The antibody covers a patch of helices and loops on 2-iminobutanoate/2-iminopropanoate deaminase from Pseudomonadota. The loops offer acidic side chains and a tyrosine, while the helices mix lysines with polar and aromatic groups. Every structure here is a model, so read each effect on binding as a prediction rather than a measurement.

The target sequence: MERRFIEGTWQKKNRAFSPAVITKDGTTIWLAGHEAIHDDYGETLAGDFDAQTHQAFKLLTATLSETGGKLTNLVTMTVYILDARYGDNFIKIRKKYFENFPASALLTVSGFAHPDMMVEIQGIAVINDS

The starting antibody Fv: VH: QVQLVESGGGVVQPGRSLRLSCAASGFKFDLYRMHWVRQAPGKGLEWVALISVDGSRKYYSDSVKGRFTISRDNSKNTLYLQLKSLRPDDTAVYYCVGGPFIDVSLALEHWGQGTLVTVSS VL: DIQMTQSPSSLSASIGDRVTITCRASRHVSNKLNWYQHKPGRAPKLLIYEASKLQAGVPSRFSGSGSGTDFTFTISSLQPEDFATYYCQQDLRVPLAFGGGTKVDIK

Computed backbone of the complex, before any changes:
Amino acid sequence: MERRFIEGTWQKKNRAFSPAVITKDGTTIWLAGHEAIHDDYGETLAGDFDAQTHQAFKLLTATLSETGGKLTNLVTMTVYILDARYGDNFIKIRKKYFENFPASALLTVSGFAHPDMMVEIQGIAVINDS
Amino acid sequence: QVQLVESGGGVVQPGRSLRLSCAASGFKFDLYRMHWVRQAPGKGLEWVALISVDGSRKYYSDSVKGRFTISRDNSKNTLYLQLKSLRPDDTAVYYCVGGPFIDVSLALEHWGQGTLVTVSS
Amino acid sequence: DIQMTQSPSSLSASIGDRVTITCRASRHVSNKLNWYQHKPGRAPKLLIYEASKLQAGVPSRFSGSGSGTDFTFTISSLQPEDFATYYCQQDLRVPLAFGGGTKVDIK
């Protein structure tokens, strides 16, 4: 499996995404939206956008691990947030999880399936054929 | 290569305060949840506190809640514990401890050598 | 809060012996149970996580089993470097909790 990350402008790189990711061969993994309103100890994350974002990345990593992949195998993500004011928070956190950035859209929505949700991440990963 | 180095321990009188520090190196500190664990003389290990990767979530054992404050400075790779209203039964070796956040395991993977706090009149 | 009861509190054993330590949780903790080794003057060391998984670099003579409330830690053939105090610890819920410890002494 080959992956090539199209290098964006300095503005796009500062927002932690690639304009495109090119893949050849490999197994495609279609991910559901991932979100978290509780931490690892069952404590509520209501009102805590940053903690929900960190926890969503942890859940994505866990799902990808079950497929033989890891978070860096993401080629694209669609990110849903409750309020545009959290956009910079999301980008700051995303930078911690990637060196080569996936393709991305970041969108504000009017709500989620649960009133405590503030962020949800859906994506596509590509891994080597087993 | 991974190092956790505690400092700030010492001998203090009951009712006084201390601040413990822990310098971290060799890992991505801001992706680790951090803990304090203590051991009183002749006793077992006791979990004291934990702090989330960004510092926004803090949890305490009942024995220290309201008296101790855990904090972190991710720009300095440093964990802190502020100990207030110290009692003789707070006498212990205090360990700085790290567990990676992203892993499925929540286990206490990295341990410092500890710093001794003695509370006596 | 979840209490961890560890048994025995101490034992004496010879090199080559099979050593078994038990840990009981006051409530169901699933597989969220870890085992640590602690030698005087040294930092504690993680041996087993998620009840039965061996930490990287830990010898295969160490093993763990159980789920729910009853857990067992085993050293299959005791070595000179294994004389230490061993602790179980639950990490399902805060506050986290250690067992009281088991001191393994030379016979």
């Amino acid at each position: 499996m080959e992956r090539r990350f199209i290098e964006g402008t300095w503005q796009k790189k500062n927002r932690a995404f690639s304009p495109a990711v090119i893949t050849k061969d490999g197994t495609t993994i279609w991910l559901a939206g991932h979100e978290a309103i509780h931490d690892d100890y069952g404590e509520t994350l209501a009102g805590d956008f940053d903690a929900q974002t960190h926890q969503a990345f942890k859940l994505l990593t866990a799902t990808l691990s079950e497929t033989g992949g890891k978070l860096t195998n993401l080629v694209t993500m669609t990110v849903y947030i409750l309020d545009a004011r959290y956009g910079d928070n999301f980008i700051k956190i995303r930078k911690k999880y990637f060196e080569n950035f996936p393709a991305s859209a970041l969108l504000t929505v009017s709500g989620f399936a649960h009133p405590d949700m503030m962020v949800e991440i859906q994506g596509i990963a590509v891994i080597n054929d087993s | 290569q991974v190092q956790l180095v505690e400092s700030g321990g010492g001998v203090v009188q009951p009712g006084r305060s201390l601040r413990l520090s822990c310098a971290a190196s060799g890992f991505k500190f801001d992706l680790y949840r951090m803990h304090w664990v203590r051991q009183a003389p002749g006793k077992g290990l006791e979990w004291v506190a934990l702090i989330s990767v960004d510092g926004s979530r803090k949890y305490y054992s009942d024995s220290v809640k309201g008296r101790f404050t855990i904090s972190r400075d991710n720009s300095k790779n440093t964990l802190y514990l502020q100990l207030k209203s110290l009692r003789p039964d707070d006498t212990a070796v205090y360990y700085c401890v790290g567990g990676p956040f992203i892993d499925v395991s929540l286990a206490l993977e990295h341990w410092g050598q500890g710093t001794l706090v003695t509370v006596s009149s | 809060d979840i209490q961890m009861t560890q048994s025995p509190s101490s034992l004496s054993a010879s090199i080559g012996d099979r050593v078994t330590i038990t840990c009981r949780a006051s409530r169901h903790v699933s597989n969220k149970l870890n085992w640590y080794q602690h030698k005087p003057g040294r930092a504690p060391k993680l041996l087993i996580y998620e009840a039965s998984k061996l930490q990287a670099g830990v010898p295969s003579r160490f093993s763990g089993s159980g789920s729910g409330t009853d857990f067992t830690f085993t050293i299959s053939s005791l070595q000179p470097e294994d004389f230490a105090t061993y602790y179980c610890q639950q990490d399902l819920r805060v506050p986290l909790a250690f067992g009281g410890g088991t001191k393994v002494d030379i016979k």

Antibody residues are marked HC (heavy chain) or LC (light chain), and unmarked residues belong to the target. Numbering runs sequentially along each chain. Each design is compared with the parent sequence, the best one so far.

## HC position 57

HC Arg57, in CDR-H2, forms a salt bridge with Asp48, hydrogen-bonds to the Thr44 backbone and rests against Leu45. Is HC Arg57→Phe a good idea or a bad one?

A bad one: predicted binding drops sharply. The antibody adopts a different pose, with the new ring against Ala84. Phenylalanine offers neither charge nor a side-chain hydrogen bond, so the change probably removes an anchor.

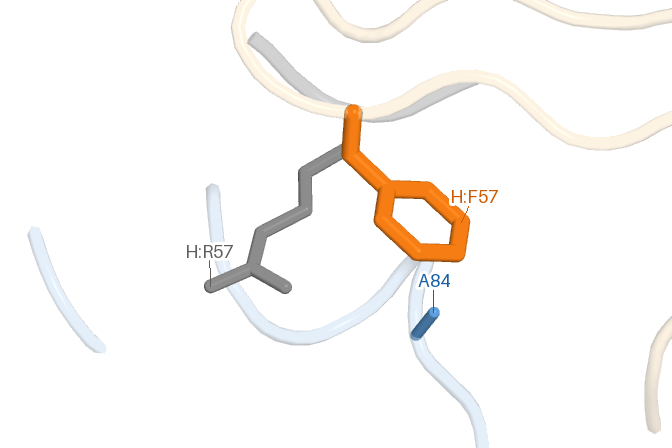
HC Arg57→Phe near Ala84 in superimposed models, with the old side chain gray, the new one orange and target residues blue. Only one of the repeated predictions is pictured each time, with dashes for its possible hydrogen bonds; only those that persist from model to model count as bonds in the text.

## HC position 30

HC Asp30, in CDR-H1, lies against Lys96 and pairs with its charge. What is the binding outcome of HC Asp30→Glu?

A predicted improvement, making this the parent sequence. Glutamate keeps both interactions, and HC Lys28 gains a hydrogen bond to the Lys96 backbone. A small adjustment of the loop may matter more than the extra length itself.

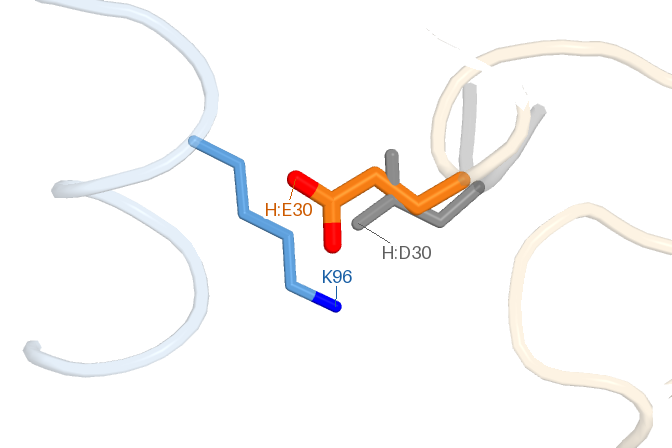
HC Asp30→Glu beside Lys96.

## HC position 56

HC Ser56 hydrogen-bonds to Asp48. How would you sum up the effect of HC Ser56→Thr?

Predicted binding is about the same, and serine stays. Threonine only grazes Asp48, which suggests that this hydrogen bond contributes little.

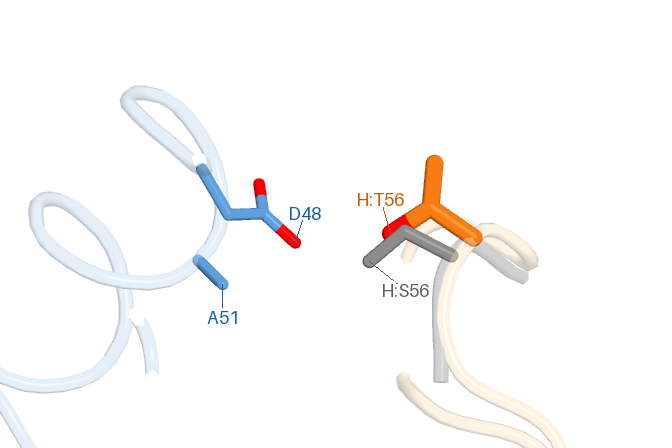
HC Ser56→Thr with Asp48 and Ala51.

## HC positions 33 and 103

HC Arg33 forms a salt bridge with Asp40 and leans on Tyr41, though it sits near the like charge of Lys58. HC Asp103 hydrogen-bonds to Lys58 through its backbone. Is it wise to combine HC Arg33→Asp and HC Asp103→Ser?

No, modelled binding falls. The new aspartate faces the negative Asp40, and the serine scarcely reaches Lys58. HC Val104 picks up Ala62, but HC Ile102 loses Lys58 and LC Val94 loses Glu43. Turning attraction into repulsion is a likely cause, though either change could contribute.

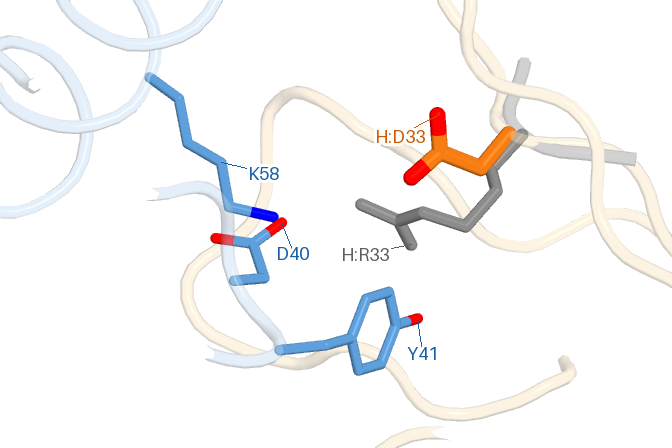
HC Arg33→Asp with Asp40, Tyr41 and Lys58.

## HC position 56 and LC position 93

HC Ser56 bonds to Asp48, while LC Arg93 only brushes Tyr41 and Gly42 in the parent sequence. What comes of HC Ser56→Tyr with LC Arg93→Tyr?

A large predicted reduction, with no reliable placement of the antibody. The rings may crowd the target's loops, or the arginine's charge may be missed, but there are no dependable contacts to tell us.

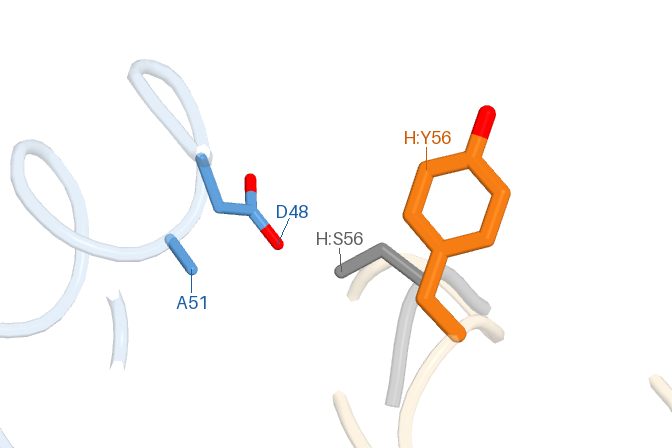
HC Ser56→Tyr with Asp48 and Ala51.

## HC positions 57 and 106

HC Arg57 engages Thr44, Leu45 and Asp48, and HC Leu106 sits against Asp40 and Tyr41. What is the consequence of HC Arg57→Asn plus HC Leu106→Ile?

Computed binding is greatly reduced, and the pose becomes uncertain. Short, neutral asparagine cannot make the salt bridge, a loss shared with the earlier phenylalanine. The isoleucine's different branching may also play a part.

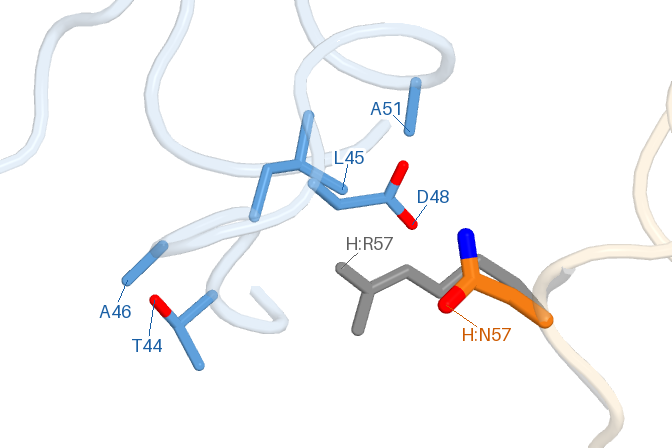
HC Arg57→Asn laid onto the parent pose, with Thr44, Leu45 and Asp48.

## LC position 96

LC Leu96, in CDR-L3, is one of several side chains around Tyr41. Good idea or bad: LC Leu96→Phe?

Bad, as predicted affinity falls steeply. Phenylalanine still touches Tyr41, and HC Tyr59 joins it, but LC Val94 loses that contact. Farther away, HC Ile102 meets Phe57 and HC Val104 meets Ala62. The larger ring probably disturbs a snug fit and shifts the interface.

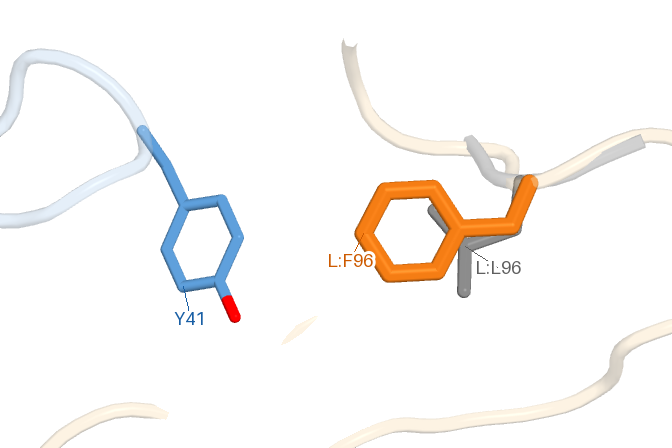
LC Leu96→Phe beside Tyr41 in superimposed models.

## HC positions 50 and 101

HC Leu50 also touches Tyr41. HC Phe101, in CDR-H3, lies across His54, Gln55 and Lys58, and its backbone hydrogen-bonds to Lys58. What results from HC Leu50→Glu with HC Phe101→Ile?

A severe reduction in predicted binding, with no trustworthy pose. Burying a charge beside Tyr41 could be costly, as could losing the broad ring against the helix. This design cannot separate the two.

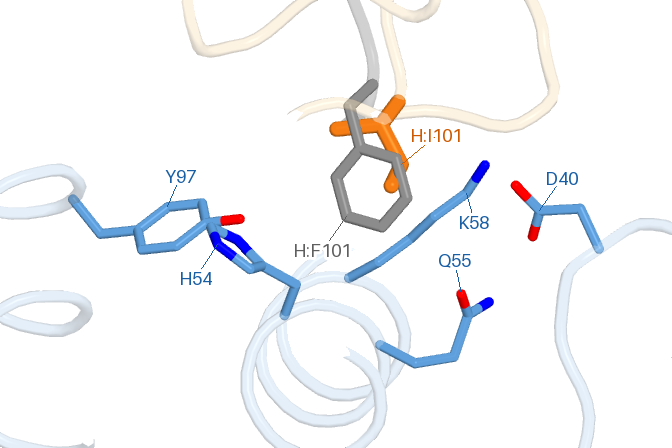
HC Phe101→Ile laid onto the parent pose, with His54, Gln55 and Lys58.

## HC position 50 and LC position 91

HC Leu50 presses on Tyr41, which LC Asp91 hardly touches. How does the design with HC Leu50→Phe and LC Asp91→Phe fare?

Expected binding is much weaker, and the model finds no convincing arrangement. Two added rings may overfill the space around Tyr41, so a nonpolar side chain is not automatically a good fit.

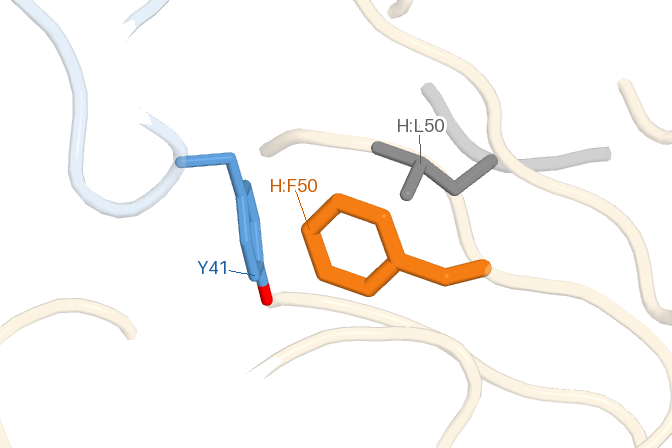
HC Leu50→Phe beside Tyr41.

## HC position 102 and LC position 93

HC Ile102 nestles against Lys58, Thr61 and Tyr97, while LC Arg93 skims Tyr41 and Gly42. Would you choose HC Ile102→Ala with LC Arg93→Phe?

The prediction says no: binding drops far, and the antibody has no dependable pose. Alanine probably leaves a gap against the helices. However, both designs that put a ring at LC 93 fare badly, so that change is also suspect.

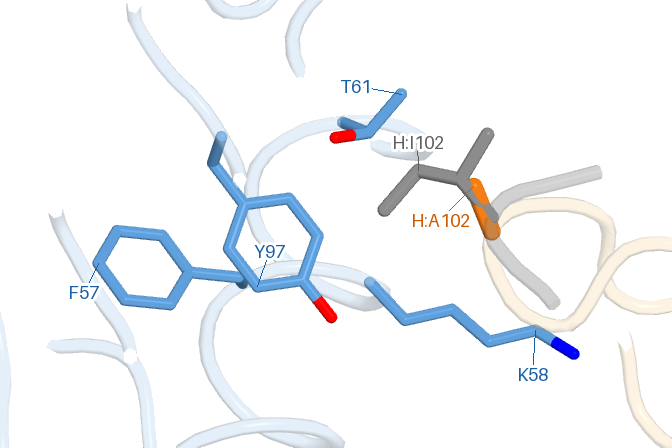
HC Ile102→Ala laid onto the parent pose, with Phe57, Lys58, Thr61 and Tyr97.

## HC position 102

HC Ile102 fills the space among Lys58, Thr61 and Tyr97. What is the outcome of HC Ile102→Leu alone?

An improvement in computed binding, and leucine enters the parent sequence. It touches the same three residues, so the contacts do not explain the gain. Its branch lies one carbon farther out, which may suit this surface better.

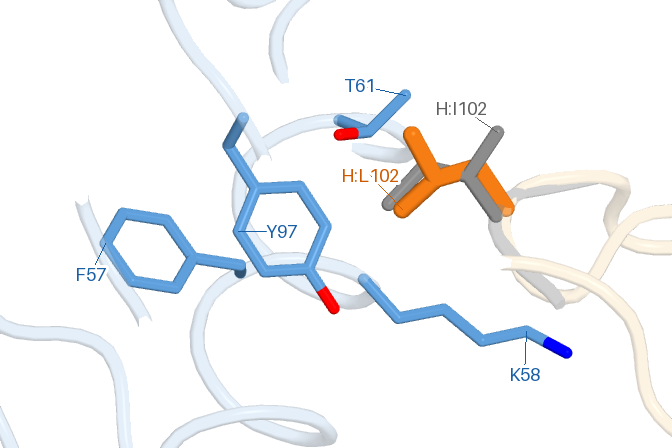
HC Ile102→Leu with Phe57, Lys58, Thr61 and Tyr97.

## HC positions 54 and 99

HC Asp54 touches His54 and sits near the like charge of Asp50. HC Gly99 has no steady contact with the target. What follows from HC Asp54→Ser together with HC Gly99→Gln?

Predicted binding is enhanced, and both changes carry forward. Serine lightly brushes Asp50 and His54, while glutamine makes no lasting contact. Some contacts that had faded return: HC Arg33 with Asp40 and Tyr41, and HC Ser56 with Asp48. Relief of charge repulsion is plausible, but glutamine could also help by shaping CDR-H3.

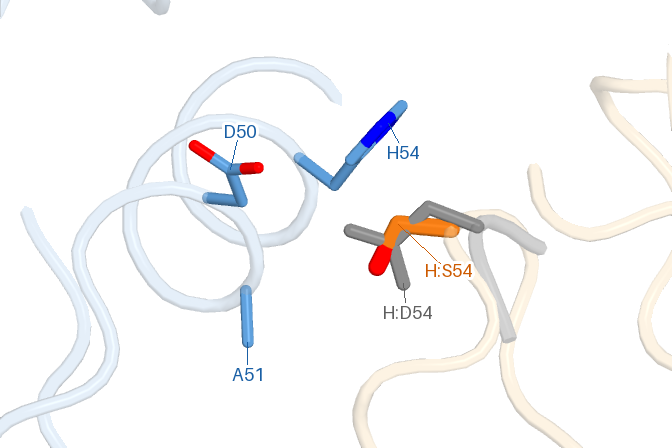
HC Asp54→Ser with Asp50, Ala51 and His54.

## HC position 30 again

HC Glu30 rests on Lys96 and forms a salt bridge with it. Is the reversal, HC Glu30→Asp, a good idea or a bad one?

Neither, really. Modelled binding holds steady, and glutamate stays. Aspartate makes the same contacts, so either acid appears to serve, and glutamate's earlier advantage may depend on the surrounding sequence.

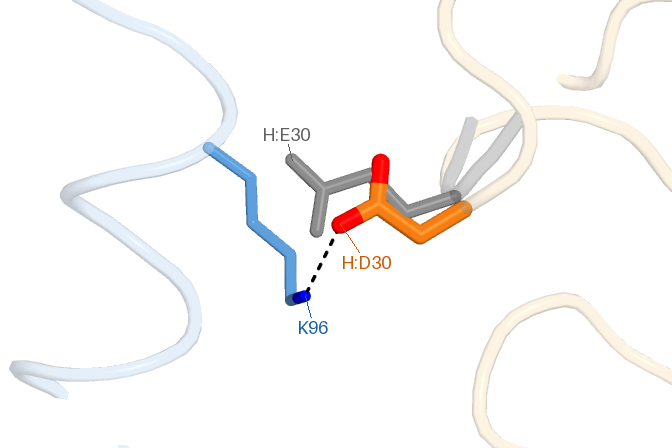
HC Glu30→Asp beside Lys96.

## HC position 101

HC Phe101 spans His54, Gln55 and Lys58. What does HC Phe101→Val do to binding?

It brings a predicted reduction, so phenylalanine stays. Valine preserves the backbone hydrogen bond to Lys58 but loses the packing against all three residues, probably because it is too small to cover them.

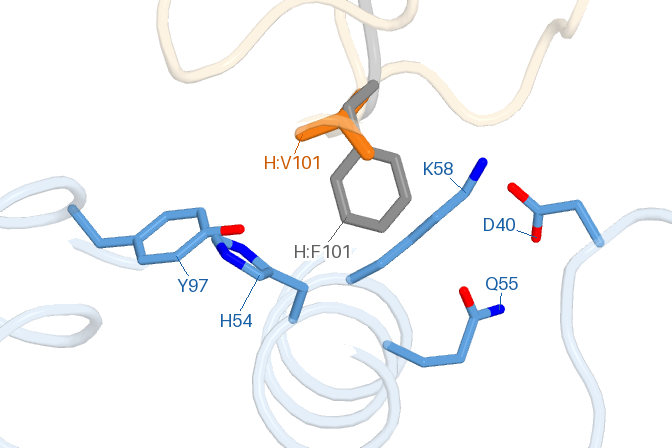
HC Phe101→Val with His54, Gln55 and Lys58.

## What the target wants

The best design carries HC Asp30→Glu, HC Ile102→Leu, HC Asp54→Ser and HC Gly99→Gln. It is predicted to bind far better than the starting antibody, with a confidently modelled interface.

Its sequence: VH: QVQLVESGGGVVQPGRSLRLSCAASGFKFELYRMHWVRQAPGKGLEWVALISVSGSRKYYSDSVKGRFTISRDNSKNTLYLQLKSLRPDDTAVYYCVGQPFLDVSLALEHWGQGTLVTVSS VL: DIQMTQSPSSLSASIGDRVTITCRASRHVSNKLNWYQHKPGRAPKLLIYEASKLQAGVPSRFSGSGSGTDFTFTISSLQPEDFATYYCQQDLRVPLAFGGGTKVDIK

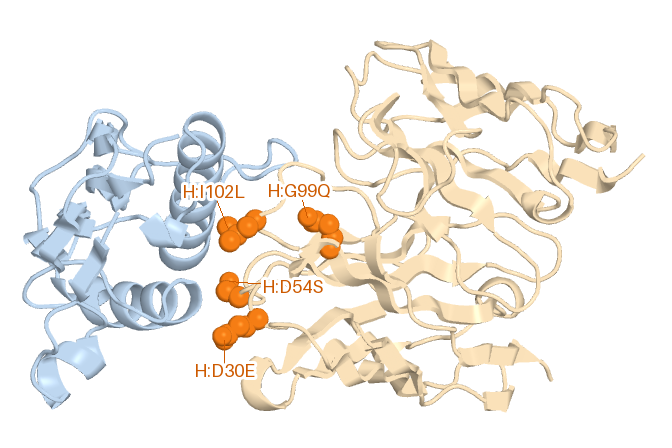
The final complex, with the target pale blue, the antibody pale orange and the changed side chains as orange spheres.

The predictions favor matching the target's charges: arginine at HC 57 for Asp48, arginine at HC 33 for Asp40, and an acid at HC 30 for Lys96. A small neutral residue at HC 54 seems to suit the area near Asp50, although it is tested only alongside HC Gln99. HC 56 accepts serine or threonine.

Against the helices, the models favor an aromatic ring at HC 101 and leucine at HC 102. Around Tyr41, they favor keeping the medium-sized aliphatic side chains of HC Leu50, HC Leu106, LC Val94 and LC Leu96.

The clearest things to avoid, each predicted from a single change, are phenylalanine at HC 57 or LC 96 and valine at HC 101. Paired changes also caution against an acid facing Asp40, added bulk or charge around Tyr41, and shrinking HC 102.